User: The target is a bacterial YlxR domain-containing protein: MAKLDHAQTAKKRRPRTCVGCGEESPKRELLRVVRGTDGAVRYDSTGKANGRGAYVCARRQCVEAAKKKKSFSRALKAEVPDDLFDALLERCCEDG
The starting antibody Fv is: VH: EVTLKESGPALVKPTQTLTLTCTFSGFSLTAETLAIGWIRQPPGKALEWLANIFADDTKFYNPSLKNRLTISKDTSKNQVVLTMTNMDPVDTATYYCARLLSFVFDVWGQGTMVTVSS VL: DIQMTQSPSSLSASVGDRVTITCLASEDISNYLAWYQQKPGKAPKLLIYAASNLQSGVPSRFSGSGSGTDYTLTISSLQPEDFATYYCQQTYSRSRTFGGGTKVEIK

Co-folded model of the target and the binder:
Amino acid sequence: MAKLDHAQTAKKRRPRTCVGCGEESPKRELLRVVRGTDGAVRYDSTGKANGRGAYVCARRQCVEAAKKKKSFSRALKAEVPDDLFDALLERCCEDG
Amino acid sequence: EVTLKESGPALVKPTQTLTLTCTFSGFSLTAETLAIGWIRQPPGKALEWLANIFADDTKFYNPSLKNRLTISKDTSKNQVVLTMTNMDPVDTATYYCARLLSFVFDVWGQGTMVTVSS
Amino acid sequence: DIQMTQSPSSLSASVGDRVTITCLASEDISNYLAWYQQKPGKAPKLLIYAASNLQSGVPSRFSGSGSGTDYTLTISSLQPEDFATYYCQQTYSRSRTFGGGTKVEIK
Repeated sequence: MAKLDHAQTAKKRRPRTCVGCGEESPKRELLRVVRGTDGAVRYDSTGKANGRGAYVCARRQCVEAAKKKKSFSRALKAEVPDDLFDALLERCCEDG
Repeated sequence: EVTLKESGPALVKPTQTLTLTCTFSGFSLTAETLAIGWIRQPPGKALEWLANIFADDTKFYNPSLKNRLTISKDTSKNQVVLTMTNMDPVDTATYYCARLLSFVFDVWGQGTMVTVSS
Repeated sequence: DIQMTQSPSSLSASVGDRVTITCLASEDISNYLAWYQQKPGKAPKLLIYAASNLQSGVPSRFSGSGSGTDYTLTISSLQPEDFATYYCQQTYSRSRTFGGGTKVEIK
């Protein structure tokens, strides 16, 4: 029961899970999508925009899976425009 | 109509920094899938992609040149600026800017020839 | 990086010939492939996007085909204005790699 419950730093961190493949804390680059306080869902290029965020691996298969499963809509409780997925696809890395 | 034009020095000495400006018109850099890219072509050789900058300020660089390249934009002036450090004679090329729309470079500037020599 | 291997590097052909240019990607790029034409002294011009779609204003003698890693540009009946250098480019990843080019010369 020696849970090292190190208080998260002032920037409380929870594991980042890819909403496409479901992998927890993946080693590969993640893309962040945020729902702002205005309710609008957008890609967050800074990684630090205020609001509820969700993550997907910068891989096409994960972005495609997130689109098919409507993962961002569930995670962010908001409608997600189709051009968000094109923006994410533009930013994907190689699969290999 | 959509146009892009490159401007900058025609001659640069080795080790100096090259600064190129792309001035574009006929569109605004506003959509998330819209970007300006830079591509170069040494005389008689293949095209080489250098960098892209998206409307949201996302930037990607050719990995082999990443340490030497910086791309930025001034949306109010419809300009994108590329900076390339530590120029060498092998960097002699025609430099193009182009609009990236829906994954492809659909409109290109005329190009500007940059010679790097002592 | 995704490498794009374009072949042949050059070819000679006569007006009216069918010309085929091949582009091989080092991994599956799922039809995220563009073709460009470049005439001497000019900027490249987009011909084909998404592997097979003609850009507006491009003559129908140009066509693109392929899938996965293997892609082809075909000119069904070569015209005098078609001698140029042709480049493929993968648009699958952020690194946007070009092929080495194919120079088409009039025989």
Where do they meet?

Advisor: Mainly along the target's C-terminal helix and tail. The heavy chain covers the helix from Asp86 to Arg91, while the light chain follows the tail from Cys92 to Asp95 and also reaches Glu29, Arg60 and Glu90. Every structure and binding outcome here is predicted, not measured. H: and L: mark heavy- and light-chain residues, numbered sequentially along each chain, and unprefixed residues are the target's.

User: What does L:arginine 94 to asparagine do?

Advisor: Computed binding goes down. In CDR-L3, L:Arg94 forms a salt bridge with the target's Glu29 and hydrogen bonds with the backbones of Arg91 and Cys92. Asparagine probably lacks the reach and charge to stand in, though this candidate cannot be placed reliably on the target.

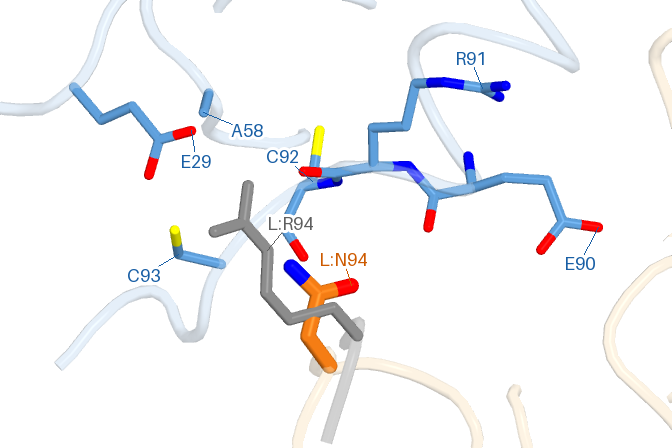
L:arginine 94 (gray) to asparagine (orange), overlaid on the earlier pose, with target residues including Glu29, Arg91 and Cys92 in blue. Each close-up shows one of several predicted models, with close polar atoms joined by dashes; the text goes by what most predictions agree on, which may be fewer bonds.

User: And L:arginine 94 to glycine?

Advisor: Predicted affinity falls. Glycine has no side chain to pair with Glu29 and may also loosen the loop. The modelled pose is uncertain, so both reasons are inferences.

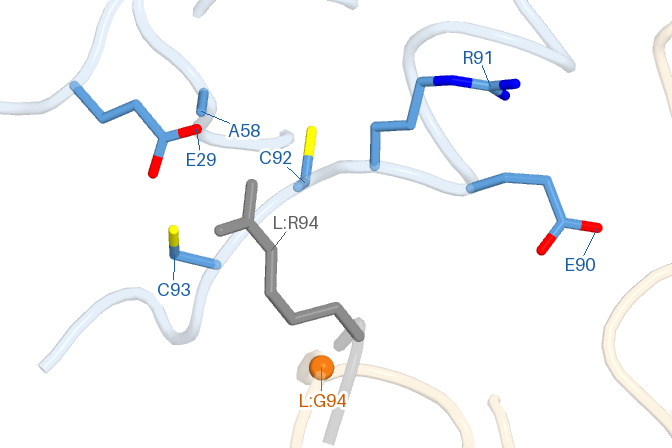
L:arginine 94 to glycine, overlaid on the earlier pose beside the target's Glu29, Arg91 and Cys92.

User: What about H:threonine 33 to lysine?

Advisor: This candidate is predicted to bind more weakly. H:Thr33, in CDR-H1, rests against Asp86 and Ala87 of the helix. Lysine might seem suited to that acidic neighbourhood, but perhaps it is too long for the space. No dependable pose is available to confirm that.

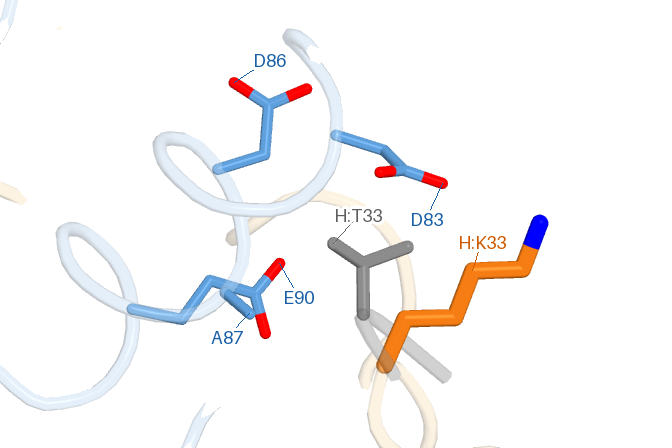
H:threonine 33 to lysine, near the target's Asp83, Asp86, Ala87 and Glu90.

User: How does L:tyrosine 92 to tryptophan fare?

Advisor: Computed binding drops. L:Tyr92, in CDR-L3, lies against Arg60 and Asp95, hydrogen bonding with both. Tryptophan is bulkier and lacks the hydroxyl, which may spoil that fit, although its own position is unresolved.

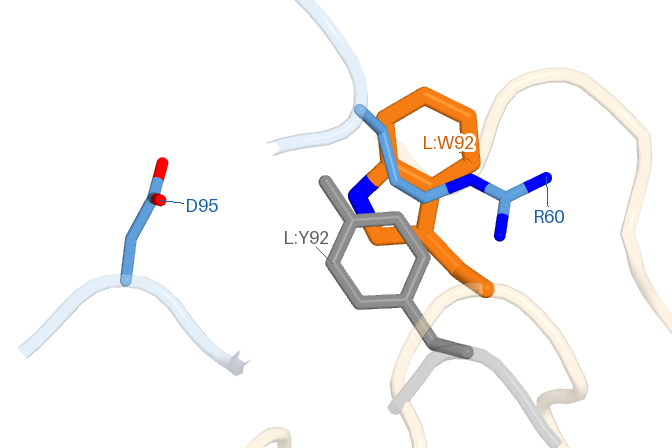
L:tyrosine 92 to tryptophan, with the target's Arg60 and Asp95.

User: What happens with H:glutamate 32 to proline?

Advisor: Predicted affinity rises, and this candidate becomes the parent sequence on which further edits are made. H:Glu32, in CDR-H1, offers only a backbone hydrogen bond to Arg91. Proline keeps it and adds packing against Ala87. It may also stiffen the loop, and it removes a negative charge near an acidic helix. Elsewhere, H:Phe103 gains contact with Asp86, H:Asp56 trades its hydrogen bond to Ser45 for packing, and L:Ile2 lets go of Glu94.

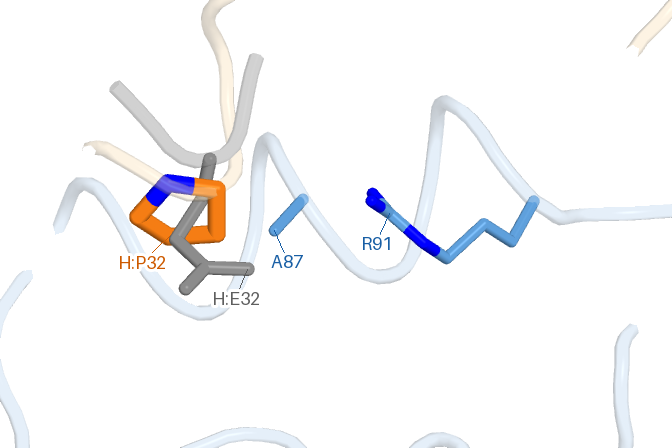
H:glutamate 32 to proline, beside the target's Ala87 and Arg91.

User: And L:arginine 94 to tryptophan?

Advisor: Computed binding goes down. In the current parent sequence, L:Arg94 is modelled against Glu94, without the Glu29 bridge, and tryptophan only grazes Cys92, Cys93 and Glu94. Since tiny, polar and aromatic replacements all lose ground, a long, positive side chain probably suits this acidic region.

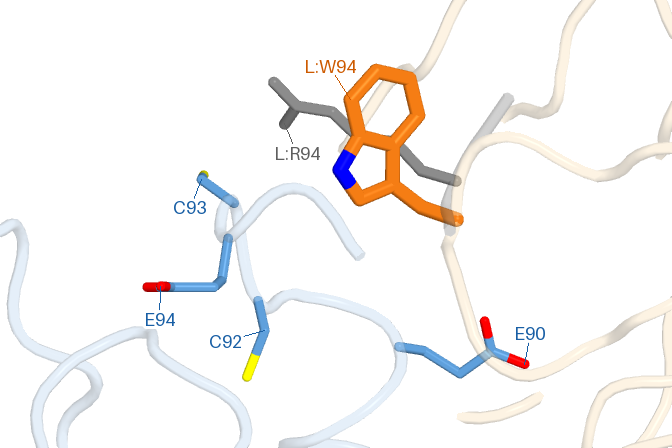
L:arginine 94 to tryptophan, among the target's Glu90, Cys92, Cys93 and Glu94.

User: What does H:aspartate 56 to glycine do?

Advisor: Predicted affinity falls sharply. H:Asp56, in CDR-H2, sits against Ser45 and forms a salt bridge with Arg91. The candidate has no trustworthy pose, but losing that charge pair is a likely cause.

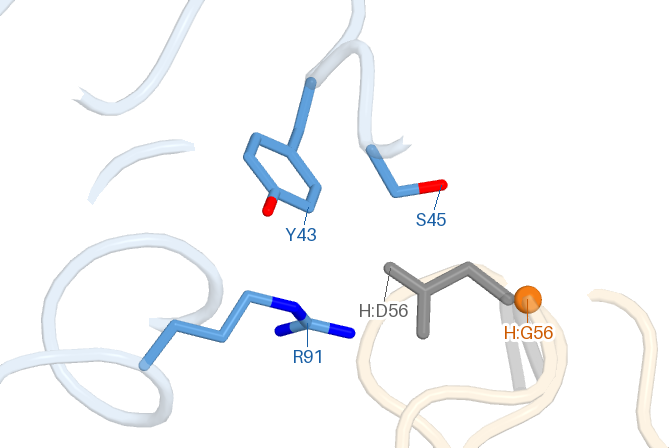
H:aspartate 56 to glycine, overlaid on the earlier pose with the target's Tyr43, Ser45 and Arg91.

User: What about L:serine 95 to tyrosine?

Advisor: It is predicted to bind much more tightly, so the edit joins the parent sequence. The local contacts do not explain this: L:Ser95, in CDR-L3, hydrogen bonds with Glu94, whereas tyrosine merely brushes Cys93 and Glu94. The benefit may be indirect, since L:Ile2 returns to Glu94 and hydrogen bonds form from L:Glu27 to the Asp95 backbone and from H:Asp56 to Ser45.

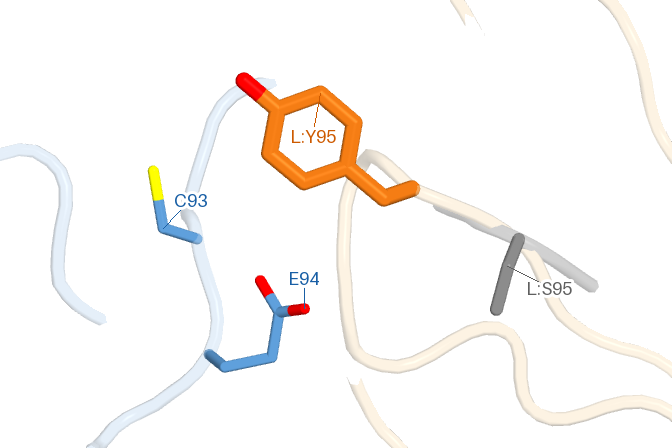
L:serine 95 to tyrosine, next to the target's Cys93 and Glu94.

User: And L:threonine 91 to tyrosine?

Advisor: Computed binding goes down. Either residue at this CDR-L3 position makes a backbone hydrogen bond to Arg60, so the contacts give no reason. The larger ring might crowd the antibody's own loops.

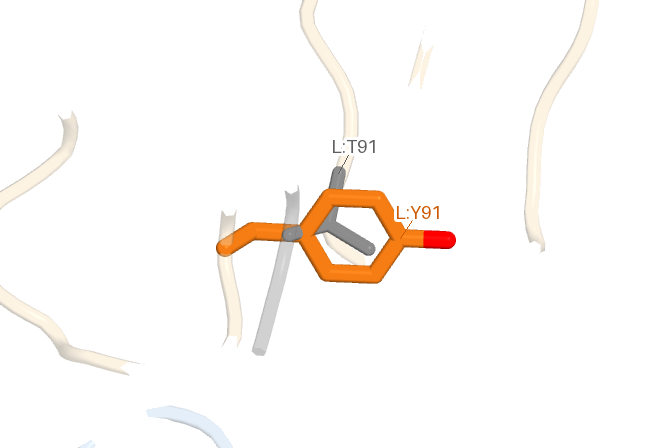
L:threonine 91 to tyrosine, with no target residue near enough to be drawn.

User: How does L:arginine 96 to lysine fare?

Advisor: Predicted affinity is about level, and the parent sequence keeps arginine. L:Arg96, in CDR-L3, forms a salt bridge with Glu90, while lysine finds no lasting partner on the target. Either that bridge adds little or a nearby positive charge is enough.

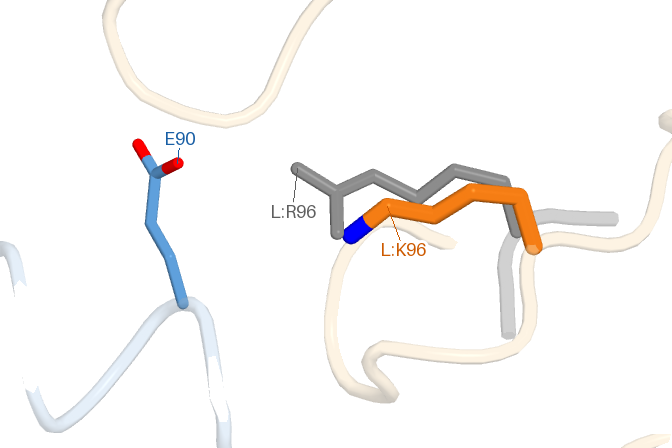
L:arginine 96 to lysine, with the target's Glu90.

User: What about L:tyrosine 32 to arginine together with L:serine 93 to leucine?

Advisor: The pair is predicted to bind more weakly. L:Tyr32, in CDR-L1, leans on Arg60, and arginine there brings two positive charges together. In CDR-L3, leucine contacts Cys93 and Glu94 but gives up serine's hydrogen bond to Glu94. H:Pro32 gains contact with Asp83, while L:Ile2 leaves Glu94, and the hydrogen bonds from L:Glu27 to Asp95 and L:Thr91 to Arg60 disappear. Repulsion is plausible, but neither edit can be blamed alone.

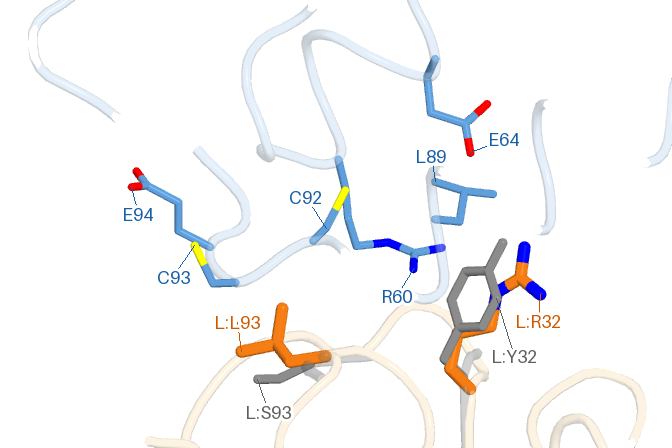
L:tyrosine 32 to arginine and L:serine 93 to leucine, with target residues including Arg60, Cys93 and Glu94.

User: And H:alanine 31 to serine together with H:threonine 58 to glutamate?

Advisor: Computed binding goes up substantially, and both edits enter the parent sequence. H:Thr58, in CDR-H2, only skims Tyr43, Ser45 and Arg91. The longer, charged glutamate hydrogen bonds with Tyr43, settles against it and Ser45, and forms a salt bridge with Arg91. In CDR-H1, H:Ala31 has no stable contact, and serine just reaches Asp83. Elsewhere, L:Glu27 gains packing against Asp95, and H:Asp56 loses its hydrogen bond to Ser45. This candidate alone cannot separate the two edits.

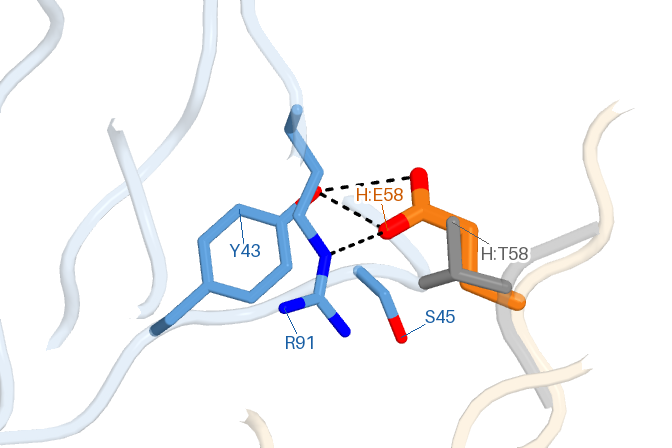
H:threonine 58 to glutamate, with the target's Tyr43, Ser45 and Arg91.

User: What does H:serine 31 to alanine do?

Advisor: Computed binding hardly changes, and serine stays in the parent sequence. The faint Asp83 contact vanishes, and L:Asp1 comes near the similarly charged Glu94. Because this reversal retains H:Glu58, it points to the glutamate as the source of the preceding gain.

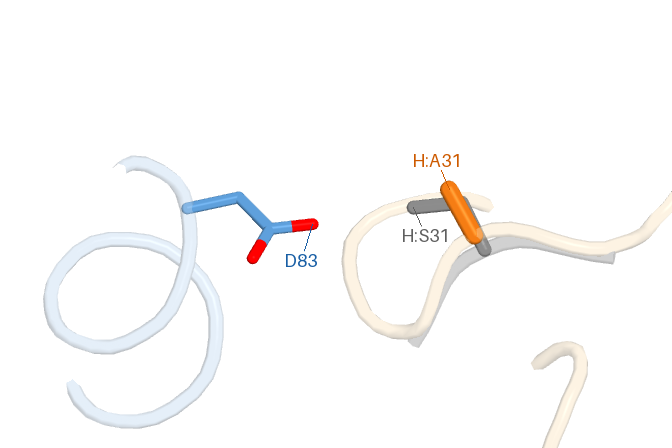
H:serine 31 to alanine, near the target's Asp83.

User: What happens with H:aspartate 56 to arginine?

Advisor: Predicted affinity falls steeply. Arginine hydrogen bonds with the Tyr43 backbone, but the salt bridge to Arg91 is gone. L:Asp1 and L:Glu27 also lose hydrogen bonds to the tail, with L:Glu27 moving clear of Asp95's charge. Together with the glycine result, this suggests that the negative charge facing Arg91 is what matters.

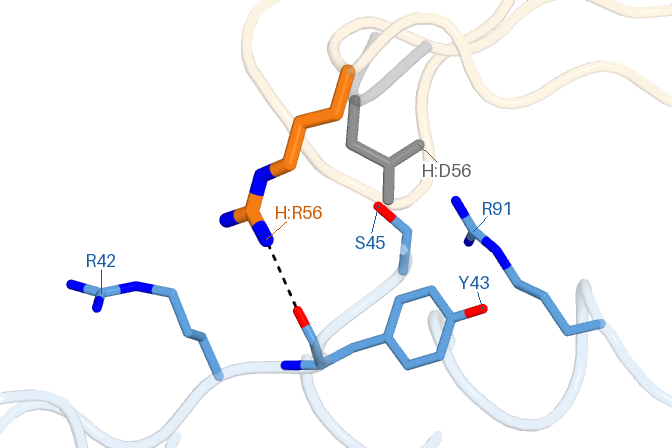
H:aspartate 56 to arginine, among the target's Arg42, Tyr43, Ser45 and Arg91.

User: And L:tyrosine 95 to methionine?

Advisor: It is predicted to bind about as tightly, so tyrosine stays. Tyrosine lightly touches Cys93 and Glu94, and methionine only Glu94. An aromatic ring therefore seems unnecessary, and bulk or hydrophobicity may be the advantage over serine.

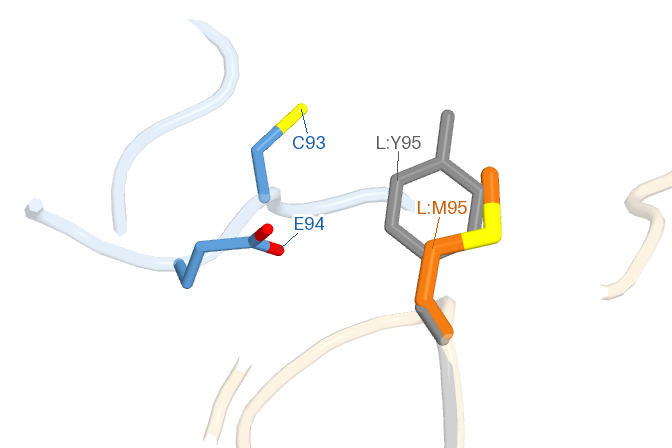
L:tyrosine 95 to methionine, beside the target's Cys93 and Glu94.

User: Which design comes out best overall?

Advisor: The predictions favor this one: VH: EVTLKESGPALVKPTQTLTLTCTFSGFSLTSPTLAIGWIRQPPGKALEWLANIFADDEKFYNPSLKNRLTISKDTSKNQVVLTMTNMDPVDTATYYCARLLSFVFDVWGQGTMVTVSS VL: DIQMTQSPSSLSASVGDRVTITCLASEDISNYLAWYQQKPGKAPKLLIYAASNLQSGVPSRFSGSGSGTDYTLTISSLQPEDFATYYCQQTYSRYRTFGGGTKVEIK
It carries H:alanine 31 to serine, H:glutamate 32 to proline, H:threonine 58 to glutamate and L:serine 95 to tyrosine. Its predicted affinity is far above that of the start, and its interface is modelled with confidence.

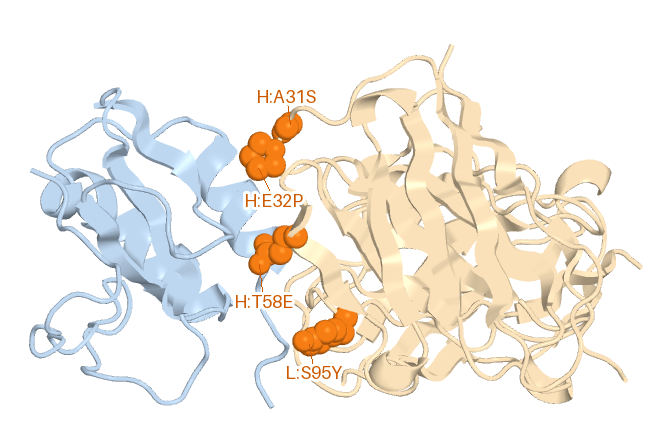
The final complex, with the target pale blue, the antibody pale orange and side chains that differ from the start as orange spheres.

User: So what does this target want from a binder?

Advisor: The predictions favor acidic side chains around the target's Arg91: H:Asp56, plus H:Glu58, which also reaches Tyr43 and Ser45. Against Asp86 and Ala87 they favor the compact H:Pro32 and H:Thr33. H:Phe54, H:Phe60 and H:Phe103 also line the helix, though no edit tests them.

Along the tail, they favor the long, positive L:Arg94, L:Tyr92 spanning Arg60 and Asp95, and a larger residue such as L:Tyr95 or L:Met95. H:Ser31 tolerates alanine, and L:Arg96 tolerates lysine.

They argue against removing or reversing the charge of H:Asp56, making L:Arg94 neutral, or enlarging H:Thr33, L:Thr91 or L:Tyr92. A positive charge beside Arg60 also looks unfavorable, although that evidence comes only from a paired edit.